User: What chemical problem does this site on the DUF1048 domain-containing protein from Lacticaseibacillus pose for a binder?

Reply: Its largely helical surface mixes aromatic and aliphatic side chains with charged and polar groups. A binder has to cover the greasy parts without leaving buried polar atoms unpartnered. All structures and outcomes here are computed predictions, not laboratory measurements.

User: Here is the target: MGGKQMSVISDKKAWLAFRKEVKALPKDYVIVFDAIQNYAFKVAPYVPHDTGAVLTQLLELFQTSAAEGLDVLAVCGDDVGKFANDLILNARTSA

And the starting minibinder, of 92 residues: MKTLEENLQELASELIELYKKNGYKPSEKAIDELAKKTEKKFKDLSIIFLRNLKMYAKSVAEDEEEEGNPFLSLIYWVAASILKEIIKEREQ

Structure prediction before any mutation:
């Protein structure tokens, strides 16, 4: 009887493919993305949310905005913390 | 309340010990036994918490690889795989 599911390779490939898309952004966008990613992980115990949805939505927004030539702070506004909180609150589970 | 980091370090520590005890080549059975122990330990964590913990483990595994720590990177990838199986069991 083979092990049912301990595929390190498939999870690794999916995550690294996602991170490759993040790293393809302009450098200032990558810096802000990583900061928001770290923040989402830190608040997860206290503000339960779908971190995958947060990061996917953030990547889509940043890819579009970078393609339009916008500065990352023009996208996030002058309060990146508020921007991150709004994104996380929008990804909260319905309880 | 324990953070994602605290929960992950507990699992990583057990994995490191398992690897050391098994000559750094634990059997699939040994890993499955740890996964069952972990499932019981984590029984009160929500499915949302476990999904976030898995994603965090993958992010840490990537960081360890970038820092030149391939063994720790492997440990965190295996941790993510254990969490994936626990989540799968919960969703059935």
């Amino acid at each position: 009887m083979g092990g049912k599911q301990m595929s390190v390779i498939s999870d690794k490939k999916a995550w690294l493919a996602f991170r490759k898309e993040v790293k393809a952004l302009p450098k200032d966008y990558v810096i802000v993305f990583d900061a928001i990613q770290n923040y989402a992980f830190k608040v997860a115990p206290y503000v339960p949310h779908d971190t995958g949805a947060v990061l996917t939505q953030l990547l889509e927004l940043f890819q579009t905005s970078a393609a339009e030539g916008l500065d990352v702070l023009a996208v996030c506004g002058d309060d990146v913390g508020k921007f991150a909180n709004d994104l996380i609150l929008n990804a909260r589970t319905s309880a | 309340m324990k953070t994602l980091e605290e929960n992950l370090q507990e699992l990583a520590s057990e994995l490191i010990e398992l690897y050391k005890k098994n000559g750094y080549k634990p059997s699939e059975k040994a890993i499955d036994e740890l996964a069952k122990k972990t499932e019981k330990k984590f029984k009160d964590l929500s499915i949302i918490f476990l999904r976030n913990l898995k994603m965090y483990a993958k992010s840490v595994a990537e960081d360890e690889e970038e820092e030149g720590n391939p063994f720790l990177s492997l440990i965190y990838w295996v941790a993510a795989s254990i969490l994936k199986e626990i989540i799968k069991e919960r969703e059935q």

Each round modifies the baseline, the best design so far. Replacements are always in the binder, and the residues they touch are the target's.

Round 1 is T3V/K54Y/Y56I. T3 grazes P45 and Y46, K54 grazes D11, and Y56 rests against F41. What happens?

Reply: The variant scores far below the baseline, with no reliable placement on the target. Y56 has the only substantial contact of the three, making it a suspect, but nothing isolates it.

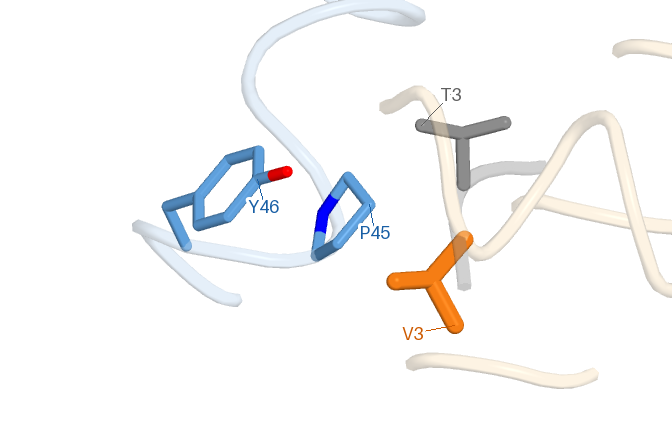
T3V overlaid on the baseline pose near P45 and Y46, with the old side chain gray, the new one orange and target residues blue. Throughout, dashed lines are the polar contacts of just the one model drawn; only those that persist from model to model count as bonds in the text.

User: Round 2 is M55L/E85D. M55, on helix 3, lies against W15, F41, T51 and G52, while E85 has no lasting partner.

Reply: This outperforms the start in silico and becomes the baseline. Binder L55 keeps those contacts except G52, and D85 forms a salt bridge with K4. Leucine may fill the aromatic patch with less flexibility than methionine, though the new charge pair could equally explain the gain.

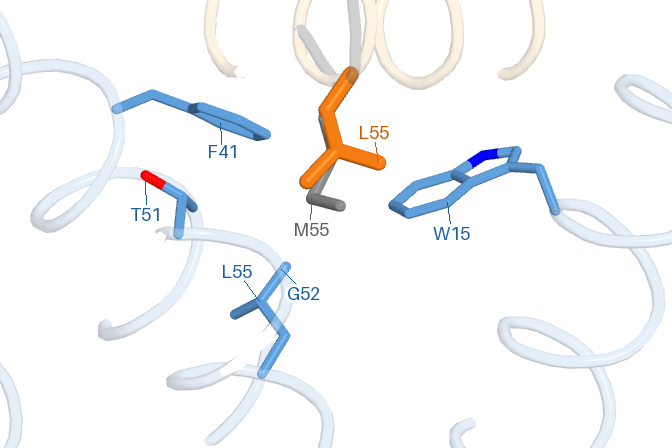
M55L beside target W15, F41, T51 and G52.

User: What about N52D/L55R/S81K? N52 touches A44 and hydrogen-bonds to T51 and the backbones of H49 and T51. L55 covers W15, F41 and T51, and S81 brushes K4 and V8.

Reply: It underperforms badly in silico, yielding no dependable complex. Aspartate lacks the amide's hydrogen-bond donor, arginine brings charge into a greasy patch, and lysine sits near target K4. Any of these could hurt.

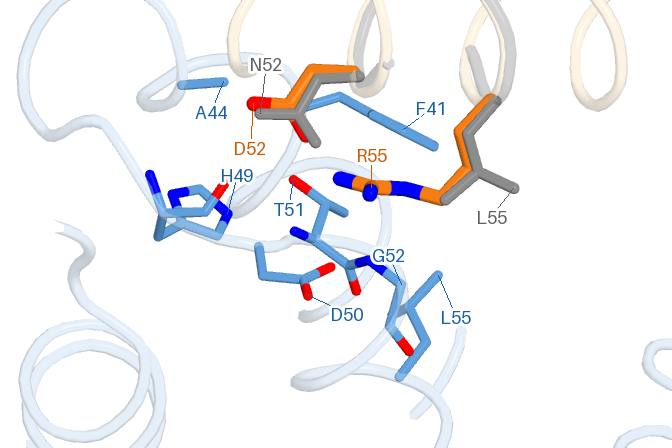
N52D/L55R overlaid on the baseline pose near F41, A44, H49 and T51.

User: Round 4 is N52R/K58H/E62Q. N52 has those hydrogen bonds, and K58 lies on D11 and W15. E62 hydrogen-bonds to W15, touches L16, and pairs with R19 and K23.

Reply: The result is far below the baseline, and the docking is uncertain. Glutamine cannot form E62's salt bridges, and arginine probably fits poorly in N52's place.

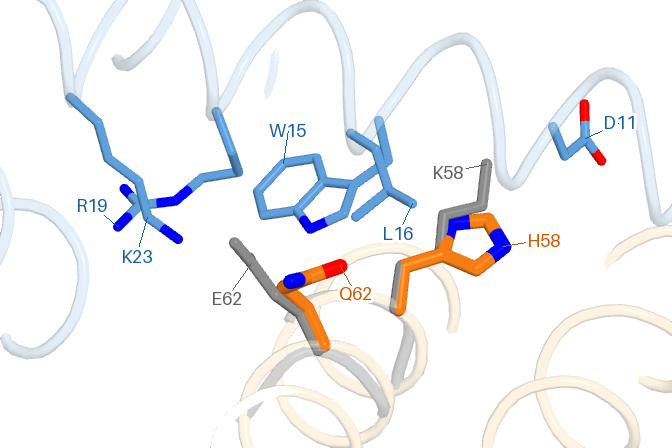
E62Q/K58H overlaid on the baseline pose near D11, W15, R19 and K23.

User: And E28K/L55R? E28 has no consistent contact, and L55 sits on W15 and F41.

Reply: It scores far lower, without a credible pose. Both variants containing L55R lose their placement, which suggests this patch resists a buried charge, although E28K may contribute.

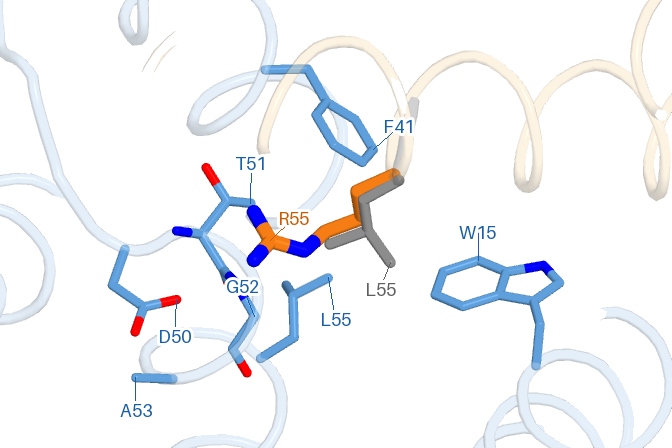
L55R overlaid on the baseline pose near W15, F41 and T51.

User: Round 6 is N52W/W77D. N52 bonds to H49 and T51, and W77, on helix 4, leans on K12 and W15.

Reply: In silico it underperforms by a wide margin, and the model cannot settle on a complex. A bulky ring probably disrupts the hydrogen bonding at 52, while aspartate removes a broad nonpolar surface at 77.

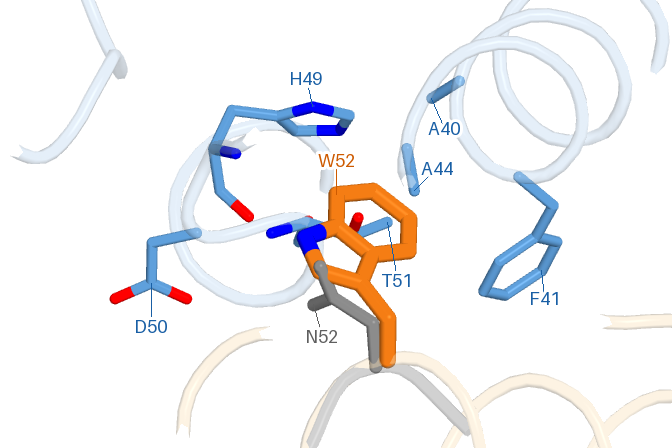
N52W overlaid on the baseline pose near A44, H49 and T51.

User: How does K2A/L4Q/Y56F fare? K2 skims P45, L4 nestles against F41, A44 and P45, and Y56 meets F41.

Reply: It scores far below the baseline, with no trustworthy pose. Glutamine's polar amide plausibly suits L4's nonpolar partners poorly, but the loss of the tyrosine hydroxyl could also matter.

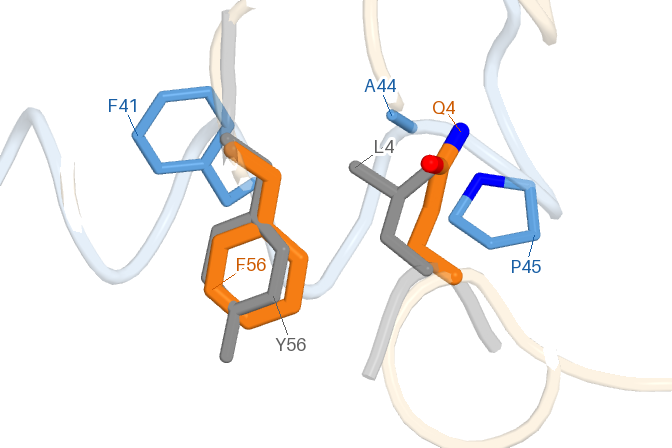
L4Q/Y56F overlaid on the baseline pose near F41, A44 and P45.

User: Round 8 is L4V/E62Y/W77Q. L4 covers F41, A44 and P45, E62 pairs with R19 and K23, and W77 contacts K12 and W15.

Reply: This underperforms heavily in silico, and its placement is unreliable. It shrinks two nonpolar side chains and removes a charge together, so the blame cannot be divided.

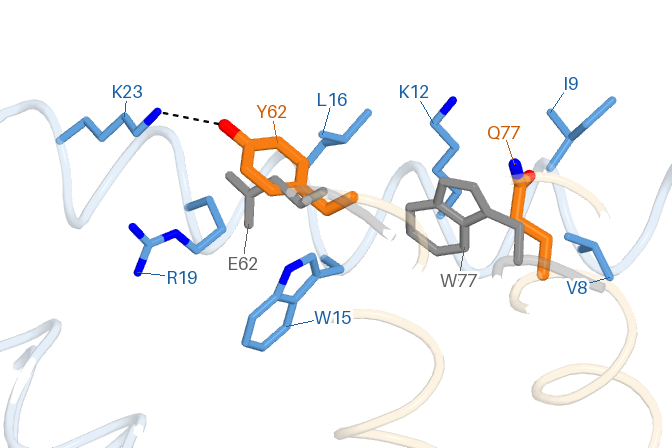
E62Y/W77Q near K12, W15, R19 and K23.

User: What of E28S/E66V/K84L? E28 has no steady partner, E66 pairs with K23, and K84 pairs with D11 and hydrogen-bonds to S7.

Reply: The score falls far below the baseline's, and no convincing complex emerges. Losing two salt bridges at once is a plausible cause.

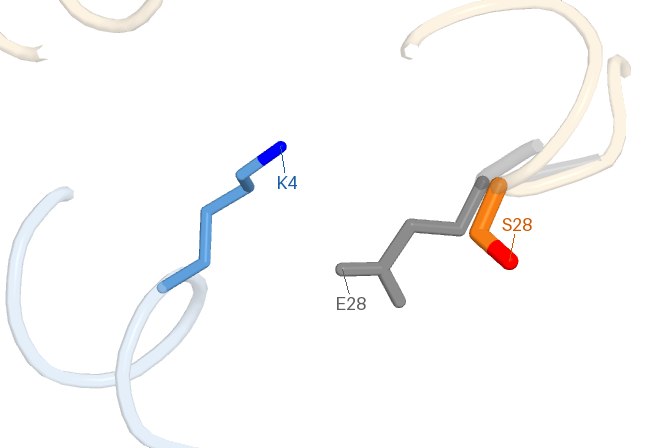
E28S overlaid on the baseline pose near K4.

User: Round 10 is E28I/Y56F/E66Q. E28 is unpartnered, Y56 touches F41, and E66 bridges to K23.

Reply: It scores far lower, with the binder's position unresolved. The replacements look mild, but two remove acids facing a lysine-rich stretch of the target. Y56F also recurs, so that hydroxyl remains a suspect.

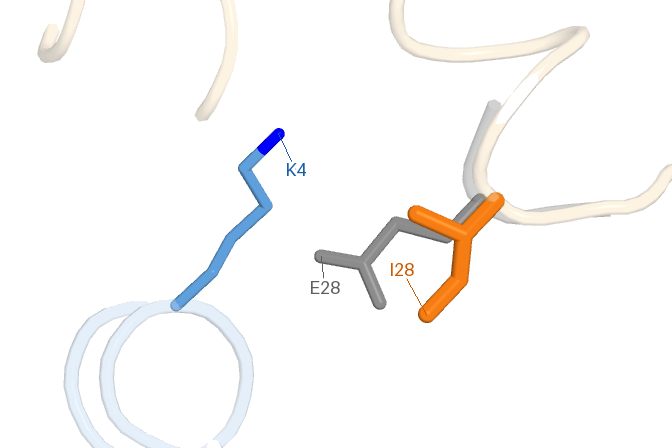
E28I overlaid on the baseline pose near K4.

User: And I48V/F49M/N52Q? I48 touches T93, F49 touches P45, and N52 bonds to H49 and T51.

Reply: Conservative as they look, they underperform severely in silico and give no secure pose. Glutamine's extra carbon may misplace the amide, while the other two may loosen the packing.

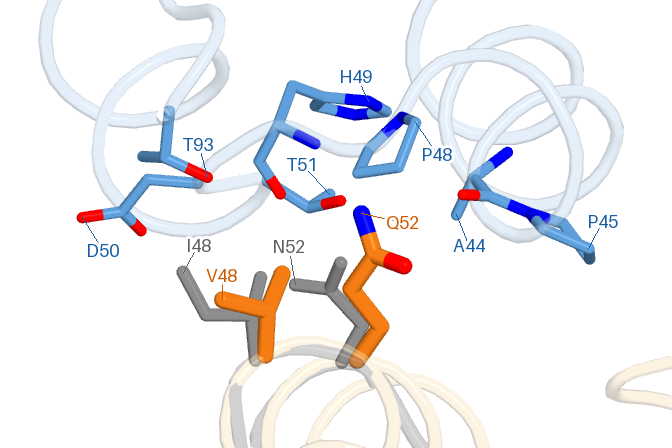
N52Q/I48V overlaid on the baseline pose near H49, T51 and T93.

User: Round 12 is K54R/E66D/S81A. K54 has no lasting contact in this baseline, E66 pairs with K23, and S81 brushes K4 and V8.

Reply: This scores above the baseline and replaces it. R54 forms a salt bridge with D11, A81 packs against K4, and D66 only grazes K23. Elsewhere, binder E28 and I31 engage the target's N-terminus, while K84 loses S7 and D11. Arginine's reach and closer packing around K4 may both help, but no replacement is isolated.

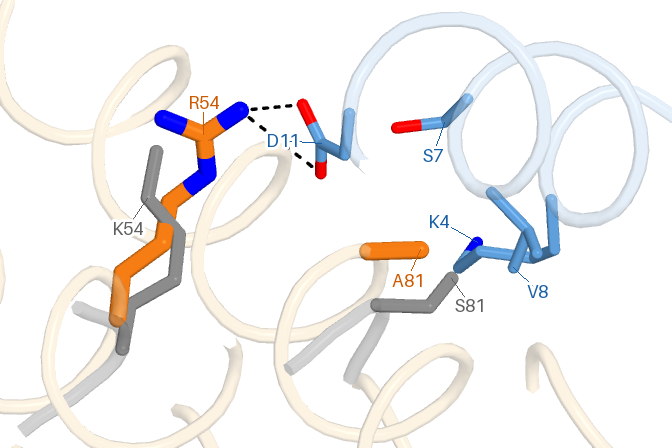
S81A/K54R near K4, S7, V8 and D11.

User: How about N52M/R54D/L55M? N52 bonds to H49 and T51, R54 pairs with D11, and L55 covers W15, F41 and T51.

Reply: It underperforms the baseline in silico. M52 touches A44, P48 and H49 without hydrogen bonds, D54 has no steady partner, and M55 regains G52. The lost polar contacts probably outweigh the added packing. A complex still forms in the model, so asparagine at 52 is not strictly required.

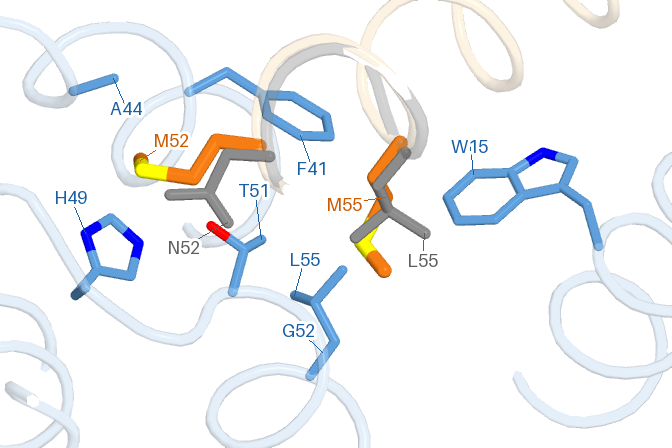
N52M/L55M near W15, F41, H49 and T51.

User: Round 14 is L4W/F49K/Y56W. L4 lies on F41, A44 and P45, F49 on P45, and Y56 on F41.

Reply: The variant scores far below the baseline. W4 keeps A44 and P45 but loses F41, K49 trades packing for a hydrogen bond to the P45 backbone, and W56 still meets F41. Binder M1 also leaves P45. This patch seems to favor a close nonpolar fit over sheer bulk.

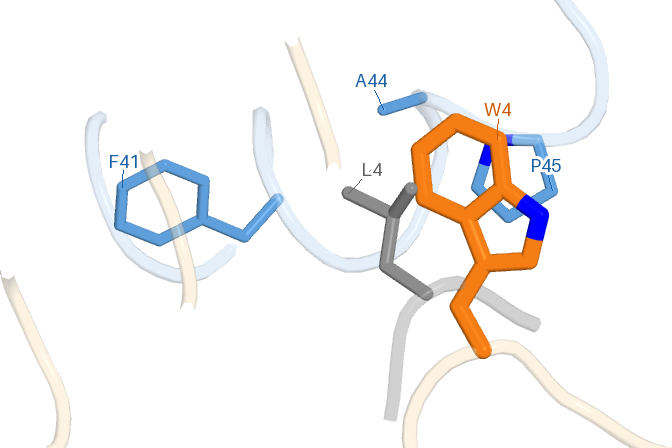
L4W beside F41, A44 and P45.

User: What does K58L/E65Q/W77R do? K58 touches W15 and pairs with D11, E65 has no steady partner, and W77 spans V8, D11, K12 and W15.

Reply: It underperforms sharply in silico, with no believable pose. Arginine replaces a broad ring with a positive charge beside K12, which may be unfavorable, though this round alone cannot separate the three.

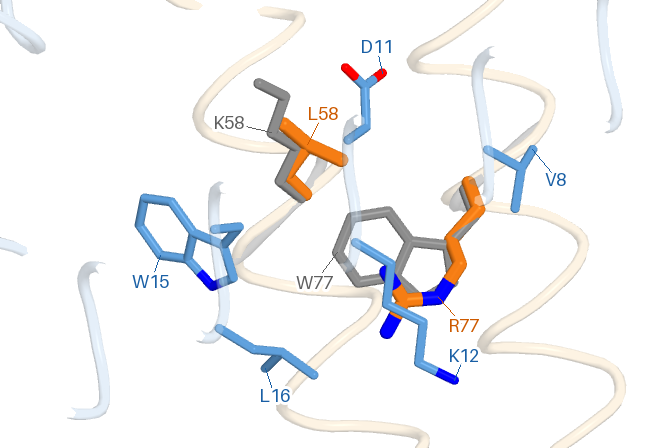
W77R/K58L overlaid on the baseline pose near D11, K12 and W15.

User: Round 16 is M1P/K58L/E65Q. M1 touches P45, K58 contacts D11 and W15, and E65 is unpartnered.

Reply: This outperforms the baseline in silico and is carried forward. P1 lies on P45 and Y46, L58 keeps D11 and W15 without the salt bridge, and Q65 hydrogen-bonds to K12. Binder K84 regains D11 and W77 shifts from D11 to L16, while L4 loses P45. Leucine may suit the W15 ring, with R54 and K84 covering D11's charge. Since K58L/E65Q appears in both rounds, W77R is the likely culprit in round 15, although M1P also differs.

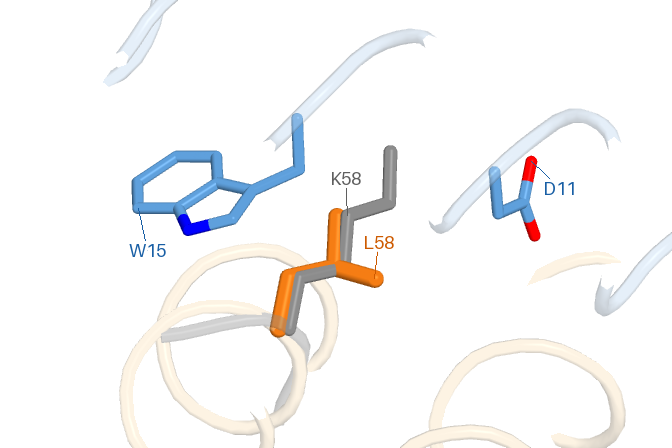
K58L beside D11 and W15.

User: And P1L/E28D/L58F? P1 rests on P45 and Y46, E28 hydrogen-bonds to the K4 backbone, and L58 touches D11 and W15.

Reply: It scores about level with the baseline, which stays. L1 and F58 keep the same partners, and D28 only skims target M1 and G2. Binder Q65 loses its bond to K12, and D66 loses a salt bridge that it makes with K23 in this baseline. Positions 1 and 58 seem to accept different nonpolar shapes.

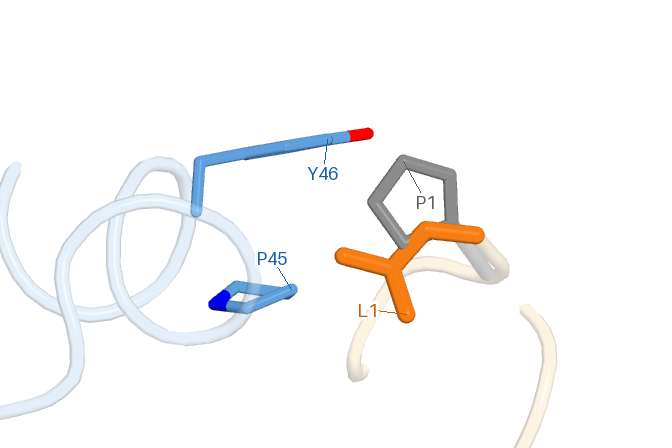
P1L beside P45 and Y46.

User: Round 18 is E28N/D32E/E62P. E28 bonds to the K4 backbone and D32 pairs with K4. E62 contacts W15 and L16 and pairs with R19 and K23.

Reply: It scores below the baseline. N28 hardly reaches K4, and E32 has no stable partner. P62 still touches W15 and L16 but loses the hydrogen bond and both salt bridges, and the Q65 and D66 links also go. Those losses probably contribute, and proline may distort helix 3.

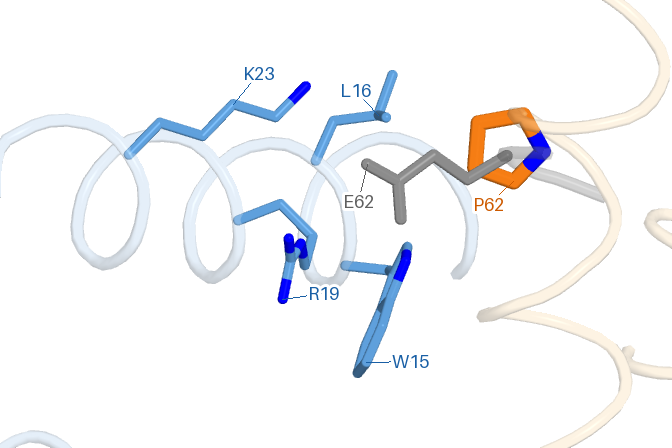
E62P near W15, L16, R19 and K23.

User: Which design comes out on top?

Reply: The one from round 16, carrying M1P/K54R/M55L/K58L/E65Q/E66D/S81A/E85D. It scores far above the start, with a confidently predicted interface.

Its sequence is: PKTLEENLQELASELIELYKKNGYKPSEKAIDELAKKTEKKFKDLSIIFLRNLRLYALSVAEDEQDEGNPFLSLIYWVAAAILKDIIKEREQ

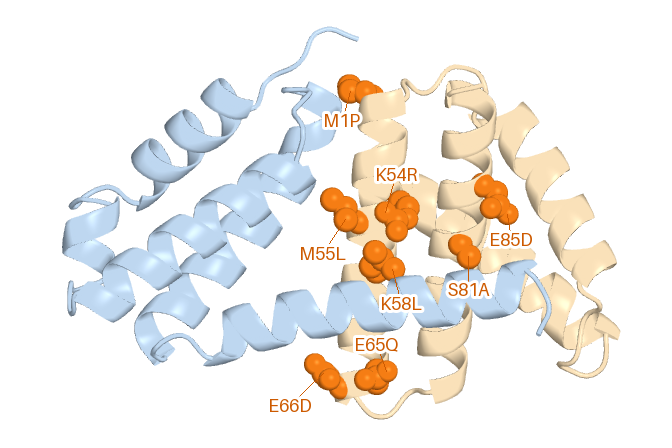
The final complex, with the target pale blue, the binder pale orange and side chains that differ from the start as orange spheres.

User: What does this target want from a binder?

Reply: The predictions favor nonpolar cover for target W15 and F41, from binder L55, L58, Y56 and W77, with S59 alongside. Binder P1, L4 and F49 continue that cover over target A44, P45 and Y46. Asparagine is preferred at 52, where it hydrogen-bonds to target H49 and T51.

Around this core they favor complementary charges: binder E62 and D66 toward R19 and K23, D32 and D85 toward K4, and R54 and K84 toward D11.

They disfavor charge at 55, polar or charged replacements for W77, removing the acid at 62 or 66, and changing L4, N52 or Y56. Positions 1 and 58 look more forgiving. Every round combines replacements, so these preferences for individual positions remain inferences.